# Designing a minibinder for a DjlA N-terminal domain protein

The target was the co-chaperone DjlA N-terminal domain-containing protein from Ponticaulis sp.

Target sequence: MDEFRTVGNRDMSDLVEKNDDPAILVSGALTSMHLMAAADRYLSEEEVSLIADLLYKVTGVEVGPDEIIASSREIDEKSTGGSIFWQSAFEPYRNLSLSSRGIILKSAMMVALSDGEFHDEEKRTLGDLAGWLGLTPDEYVSVLEQVRDETPGDA

Starting minibinder: SLFDFDFKGIDSIPAVLAMRISLRLVKQMIAKGESKETIVEAIDDQYNKVSDPDFKEFLLKLKEEVLQ

Here is the predicted structure of the unmutated complex.
């Protein structure tokens, strides 16, 4: 129970305590952002800039526009576009701590909510992602509440 | 240029993206003037945390590049 509540409220060094690798965490956050930003199409300059800004805000790691474009191309080259592809892409992240898996989901939610609307397709995709990460519905709700508290327009 | 790694042939998206990010973090440490000892310690720490064999092999090569 305490882990559930602290995932929603911590900015602190839980990754150090859980011994998660920062590069693996950041790659999960970036992959989840591509999932939401239309991974089957080329990203606009606006989408690249959004992902760069949000990834820095969530992880503290600066990932430049060139790397965001390169990761989009890696995904496009290997993507079959379906849920089987994405489920396979997120499977390795199930071994991360609850905090890290929450951060990966949060990253996708921040992209999904960036235009001020929460479309039904995005809701479905986020639900699938939470399941692929092994997160419970209560954990999903906790992360969503955190994202909404951090977006003052709807708070 | 320096640290010219080729990730072709690695099918795992999570592994490729993590390796690319690790490379960027090491380049940032170099740019900040971190000592070779500090950078190697960070790479060794990652090596002990990751289980993917392609990632482990990449980290060994990355360490070799730093120590050149």
């Amino acid at each position: 129970m305490d882990e559930f509540r602290t995932v929603g409220n911590r900015d602190m060094s839980d990754l150090v305590e859980k011994n998660d690798d920062p590069a693996i965490l950041v790659s999960g956050a970036l992959t989840s952002m591509h999932l939401m930003a239309a991974a089957d199409r080329y990203l606009s300059e606006e989408e690249v800039s959004l992902i760069a800004d949000l990834l820095y805000k969530v992880t503290g790691v600066e990932v430049g526009p060139d790397e965001i474009i390169a990761s989009s191309r890696e995904i496009d080259e290997k993507s079959t576009g379906g849920s089987i592809f994405w489920q396979s892409a997120f499977e390795p992240y199930r071994n991360l701590s609850l905090s890290s898996r929450g951060i990966i989901l949060k990253s996708a939610m921040m992209v999904a909510l960036s235009d001020g609307e929460f479309h039904d397709e995005e809701k479905r995709t986020l639900g699938d992602l939470a399941g692929w990460l092994g997160l419970t519905p209560d954990e999903y709700v906790s992360v969503l509440e955190q994202v909404r508290d951090e977006t003052p327009g709807d708070a | 240029s320096l640290f010219d790694f080729d990730f072709k042939g690695i099918d795992s998206i999570p592994a490729v993206l993590a390796m690319r990010i690790s490379l960027r973090l090491v380049k940032q440490m170099i740019a900040k003037g971190e000592s070779k000892e500090t950078i190697v310690e960070a790479i060794d720490d990652q090596y002990n945390k990751v289980s993917d064999p392609d990632f482990k092999e990449f980290l060994l090569k990355l360490k070799e590049e730093v120590l050149q």

All structures and binding outcomes here were computed, and none was tested by experiment.

## The first helix and the Asp21 patch

The first step changed leucine 17 to glutamine in the binder's first helix, where the leucine lay against the target's Ser27 and Ser71. Relative to the starting design, this was predicted to be detrimental to binding, so that design remained the incumbent. Gln17 hydrogen-bonded to Ser71, while the salt bridge to target Glu67 passed from binder Arg20 to Arg24. The new hydrogen bond may not have repaid the cost of stripping water from an amide.

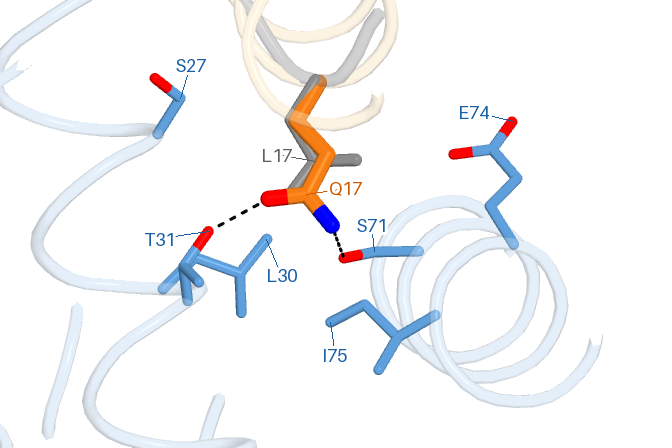
Leucine 17 to glutamine near target Ser27 and Ser71, with the old side chain gray, the new one orange and target residues blue. Throughout, dashed lines are the polar contacts of just the one model drawn; only those that persist from model to model count as bonds in the text.

Next, phenylalanine 55 in the third helix, which touched target Ile24, was changed to tyrosine. Calculations indicated that this favored complex formation, and the variant became the incumbent. Tyr55 kept the Ile24 contact and added a hydrogen bond to target Asp21. The hydroxyl probably helped by reaching a polar partner without sacrificing the ring's packing.

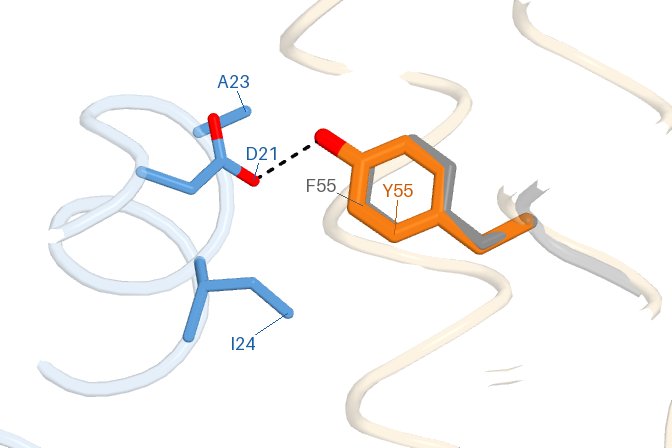
Phenylalanine 55 to tyrosine, with target Asp21, Ala23 and Ile24.

The third step combined arginine 20 to isoleucine, isoleucine 21 to phenylalanine and lysine 49 to aspartate. Arg20 had formed salt bridges with target Glu67 and Glu74, Ile21 had rested on target Ala23 and Val26, and Lys49, in the second helix, had touched the target loop from Asn19 to Asp21. Predicted affinity was severely compromised, and the incumbent stayed. No reliable bound arrangement emerged. Removing positive charges that faced acidic residues was a plausible cause, although the bulky phenylalanine could also have contributed.

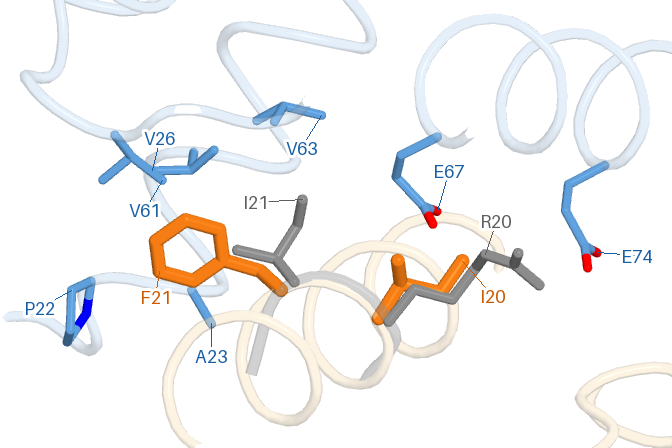
Arginine 20 to isoleucine and isoleucine 21 to phenylalanine, laid onto the earlier pose near target Ala23, Val26, Glu67 and Glu74.

Glutamine 46 to arginine then replaced a second-helix residue that hydrogen-bonded to target Asp21. The substitution was likely neutral for binding and was not kept. Arg46 touched Asp21 without a hydrogen bond or salt bridge, so general charge attraction may simply have offset the lost bond.

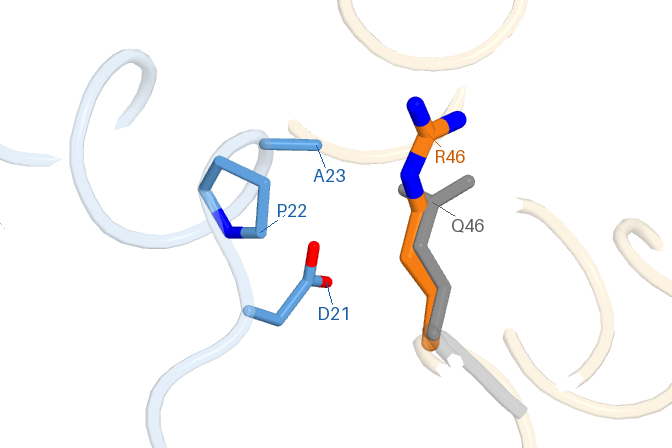
Glutamine 46 to arginine beside target Asp21 and Pro22.

The next step joined isoleucine 10 to leucine, arginine 20 to glutamate and isoleucine 21 to valine. Ile10, in a loop, had made a backbone hydrogen bond to target Lys78, while Arg20 paired with the target's Glu67 and Glu74 and Ile21 met its Ala23 and Val26. Calculations indicated that the set strongly disfavored complex formation, and it was dropped. The variant could not be placed on the target with confidence. Repulsion between Glu20 and the target's glutamates was the likeliest explanation, though this step did not isolate it.

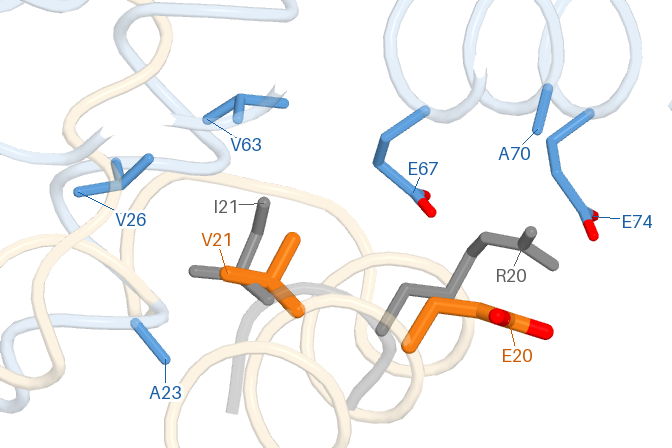
Arginine 20 to glutamate and isoleucine 21 to valine, overlaid on the earlier pose with target Val26, Glu67 and Glu74.

## Along the first helix and its neighbors

Proline 14 to valine, alanine 18 to methionine and valine 50 to asparagine came together. On the target, Pro14 had touched Pro92 and Tyr93, Ala18 had touched Ala23 and Ile24, and the loop residue Val50 had touched Asp21. Predicted affinity fell, leaving the incumbent in place. Val14 kept the proline's partners, Met18 met Ile24 and made a backbone hydrogen bond to target Ser27, and Asn50 had no lasting contact. Crowding by methionine or lost packing at position 50 might have been responsible.

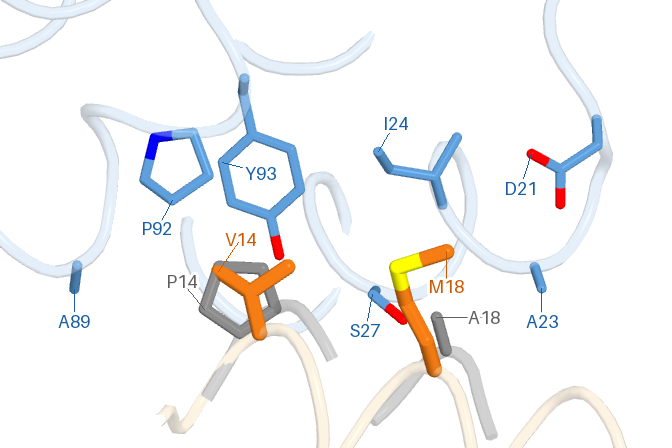
Proline 14 to valine and alanine 18 to methionine, with target Ile24, Ser27, Pro92 and Tyr93.

Isoleucine 13 to leucine altered a first-helix residue lying against target Ile75, Lys78 and Phe85. This was predicted to benefit binding, and the variant became the incumbent. Leu13 exchanged Phe85 for target Glu74, and binder Leu17 now reached Ile75 too. Leucine branches farther from the backbone than isoleucine and generally suits helices better, which may have let this stretch sit more comfortably.

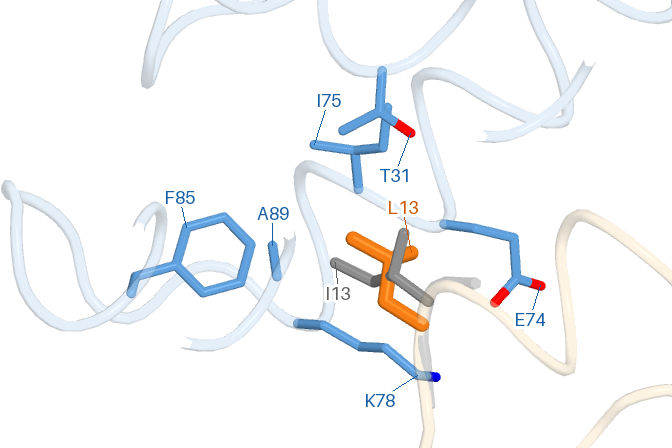
Isoleucine 13 to leucine among target Glu74, Ile75, Lys78 and Phe85.

The following step made arginine 24 to histidine, glutamine 46 to serine and valine 50 to threonine. Arg24, in the first helix, had touched target Val63 and hydrogen-bonded to its backbone. Gln46 had bonded to target Asp21, and Val50 had contacted target Asp21 and Ile24. Calculations indicated that the combination favored complex formation, and all three substitutions passed into a new incumbent.

His24 bonded to the backbone of target Glu62 and lay against Val63 and Glu67. Ser46 preserved the Asp21 bond, while Thr50 only grazed Ile24. Binder Leu17 and Ala18 also gained backbone hydrogen bonds to target Ser27. Shorter side chains may have allowed a closer fit, but no single substitution could be credited.

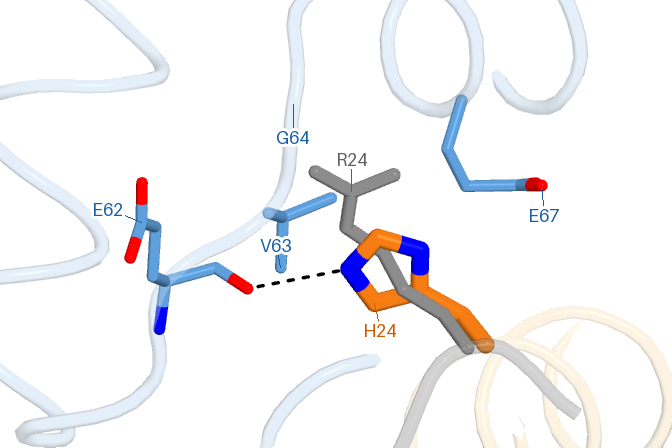
Arginine 24 to histidine beside target Glu62, Val63 and Glu67.

Arginine 20 to alanine was then tried alone. The arginine had lain against target Glu67 and Ala70, forming a salt bridge with the former. Predicted affinity was severely compromised, and the incumbent kept its arginine. No dependable model of the complex was found. Together with the earlier variants at position 20, this suggested that the long, positive side chain anchored the binder on an acidic surface.

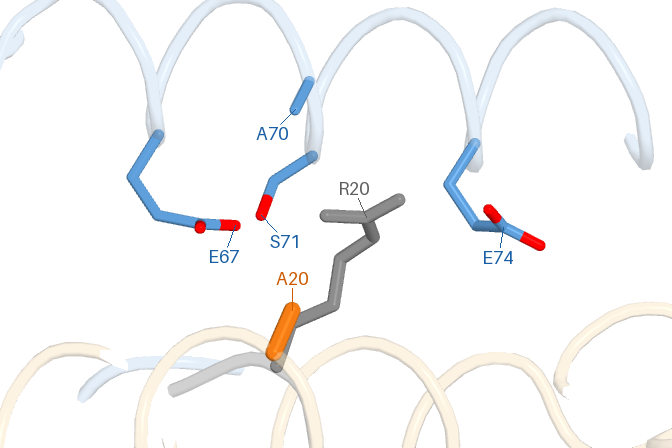
Arginine 20 to alanine, superimposed on the earlier pose near target Glu67, Ala70 and Glu74.

Another step combined leucine 13 to isoleucine, valine 16 to leucine and histidine 24 to arginine. Leu13 and Val16 had shared target Glu74 and Lys78, with Leu13 also on Ile75, and His24 had met target Glu62, Val63 and Glu67. Relative to the incumbent, the set was likely detrimental to binding and was discarded. Ile13 lost Glu74, Leu16 lost Lys78, and Arg24 retained only Val63. Undoing the leucine at position 13 probably contributed, given its earlier effect alone.

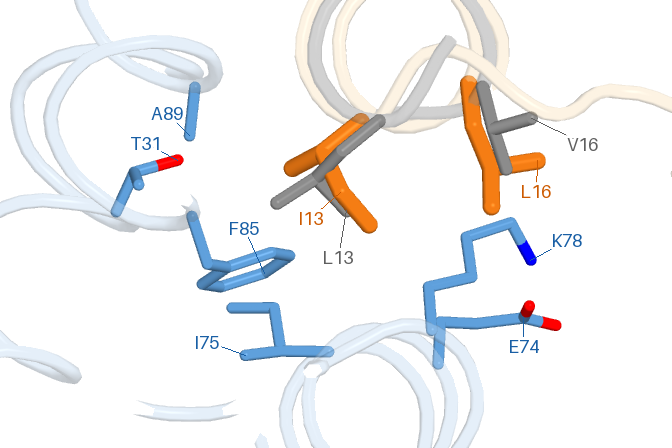
Leucine 13 to isoleucine and valine 16 to leucine, with target Glu74, Ile75 and Lys78.

## The rim and the second helix

Serine 12 to aspartate changed a loop residue that just brushed target Lys78. Calculations indicated a neutral effect on complex formation, and the incumbent stood. Asp12 remained equally marginal, apparently too poorly placed to form a salt bridge with the lysine.

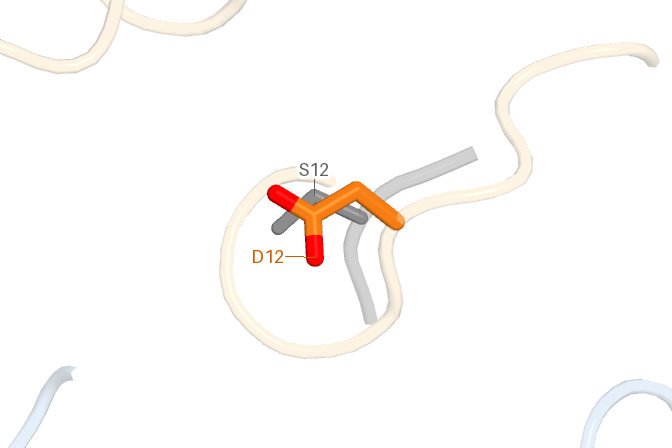
Serine 12 to aspartate, with no target residue near enough to be drawn.

Aspartate 45 to glutamate involved a second-helix position without persistent target contact. Predicted affinity was essentially unaltered, and the substitution was not adopted. Glu45 found no partner either, consistent with a position outside the interface.

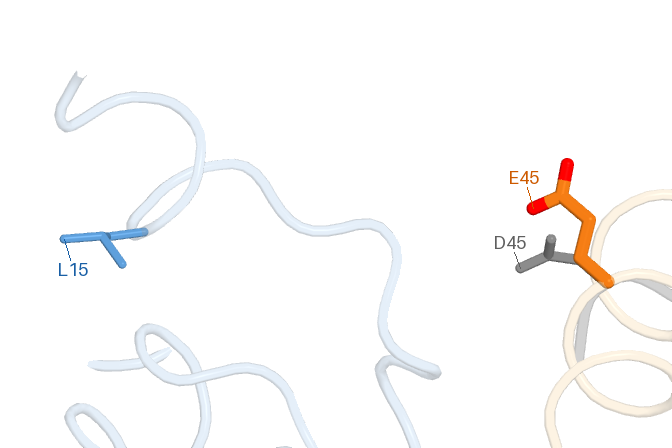
Aspartate 45 to glutamate, shown with target Leu15.

Serine 46 to valine replaced the hydroxyl that bonded to target Asp21. It was predicted to be detrimental to binding, so serine stayed. Val46 merely touched the aspartate, and binder Lys49 lost its contact there. Unlike the arginine tolerated earlier, valine offered the carboxylate neither polarity nor positive charge, which probably explained the difference.

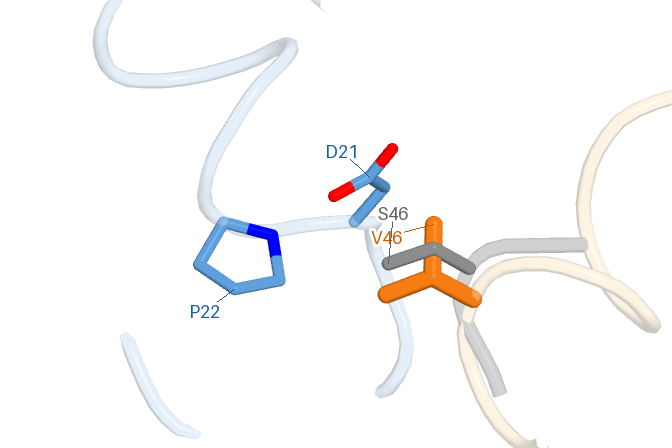
Serine 46 to valine next to target Asp21 and Pro22.

Leucine 13 to isoleucine was then combined with serine 46 to lysine and tyrosine 55 to leucine. Leu13 had contacted target Glu74, Ile75 and Lys78, both Ser46 and Tyr55 had bonded to target Asp21, and Tyr55 had also covered target Ile24. Calculations indicated that the set strongly disfavored complex formation, and it was rejected. Lys46 formed a salt bridge with Asp21, but Leu55 no longer held the target, Ile13 traded Glu74 for Phe85, and the backbone bonds to target Ser27 disappeared. Giving up both Leu13 and Tyr55 plausibly outweighed the new charge pair.

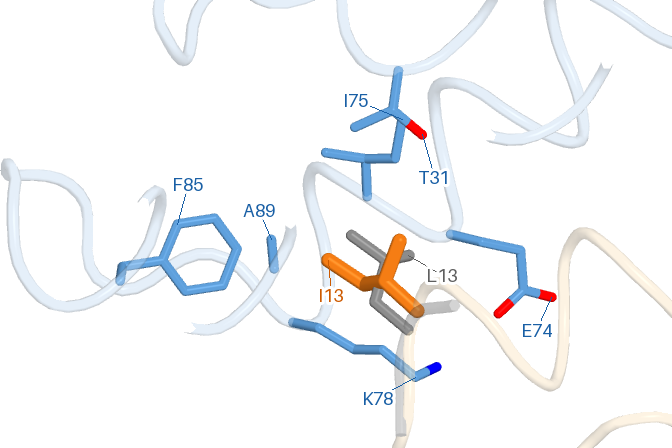
Leucine 13 to isoleucine, with target Glu74, Ile75, Lys78 and Phe85.

## Around the target's Ala23 and Ser27

Isoleucine 21 to valine shortened a first-helix side chain resting on target Ala23 and Val26. Predicted affinity was about the same, and the incumbent remained. Val21 kept both partners and added target Ser27, although binder Leu17 and Ala18 lost their backbone bonds to that serine. Those bonds thus appeared dispensable, and valine seemed an unlikely cause of the earlier drop alongside Glu20.

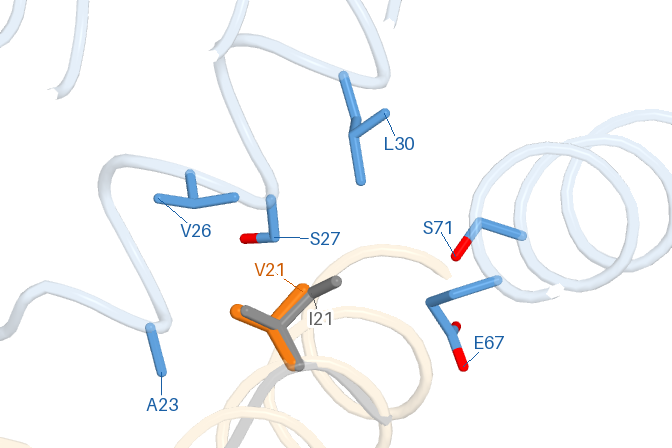
Isoleucine 21 to valine against target Ala23, Val26 and Ser27.

A further step made alanine 18 to methionine, serine 46 to arginine and lysine 49 to arginine. Ala18 had made a backbone bond to target Ser27, Ser46 had bonded to target Asp21, and Lys49 had touched Asp21 while bonding to the backbone of target Asn19. Together these were likely detrimental to binding and were not retained. Met18 touched target Ile24, Arg46 formed a salt bridge with Asp21, and Arg49 met Asp20 and Asp21 but lost the Asn19 bond. The added bulk may have disturbed the fit, though the source remained uncertain.

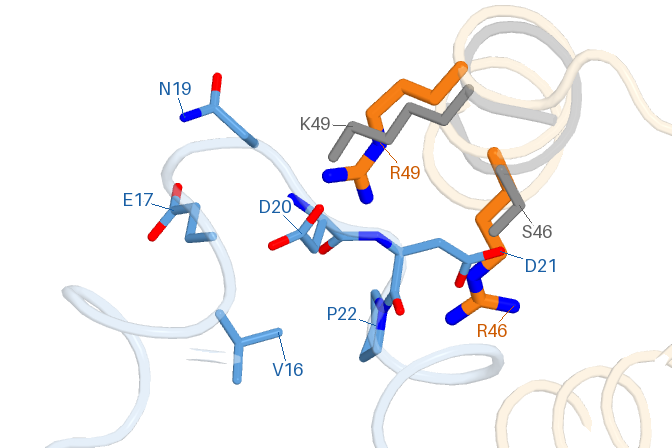
Serine 46 to arginine and lysine 49 to arginine beside target Asn19, Asp20 and Asp21.

Proline 14 to isoleucine, alanine 18 to serine and glutamine 28 to aspartate all fell in the first helix. Pro14 had touched target Ala89 and Pro92, Ala18 had bonded to target Ser27, and Gln28 had bonded to the backbone of target Glu62. Calculations indicated that the set was neutral toward complex formation, so the incumbent was unchanged. Ile14 lay on target Pro92 and Tyr93, Ser18 made only glancing contacts, and Asp28 made no stable one. These positions seemed tolerant, unless gains and losses had cancelled.

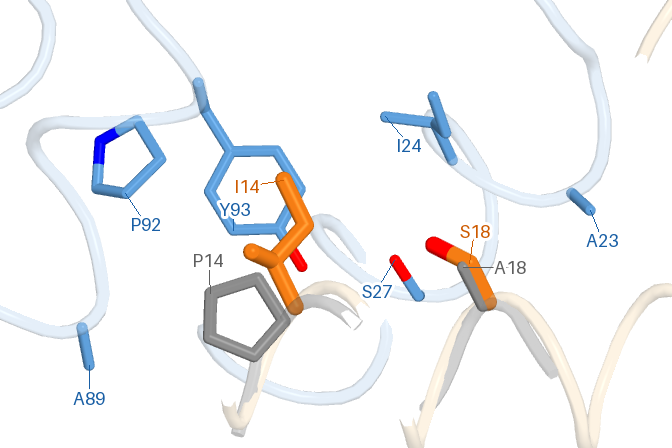
Proline 14 to isoleucine and alanine 18 to serine, with target Ile24, Ser27, Pro92 and Tyr93.

## What the target asked of a binder

The best design carried isoleucine 13 to leucine, arginine 24 to histidine, glutamine 46 to serine, valine 50 to threonine and phenylalanine 55 to tyrosine. It was predicted to bind far better than the starting design, with a confidently modelled interface.

Final sequence: SLFDFDFKGIDSLPAVLAMRISLHLVKQMIAKGESKETIVEAIDDSYNKTSDPDYKEFLLKLKEEVLQ

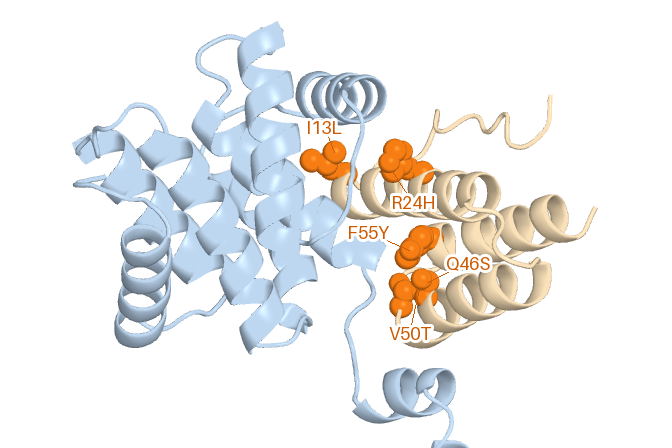
The whole final complex, with the target pale blue, the binder pale orange and side chains that differ from the start as orange spheres.

Above all, the predictions favored arginine at binder position 20, facing target Glu67. Around it they favored aliphatic side chains: leucine at 13 against target Glu74, Ile75 and Lys78, leucine at 17 against Ser71 and Ile75, and isoleucine or valine at 21 against Ala23 and Val26. At target Asp21, they favored tyrosine at 55, which also covered Ile24, and a polar residue such as serine at 46. Histidine at 24, bonded to the target's Glu62 backbone, was supported only in combination with Ser46 and Thr50.

The predictions argued against replacing Arg20, putting glutamine at 17 or setting valine at 46 beside the target's aspartate. Methionine at 18 and long basic residues at 46 brought no predicted gain in the variants tried, even when the latter formed a salt bridge.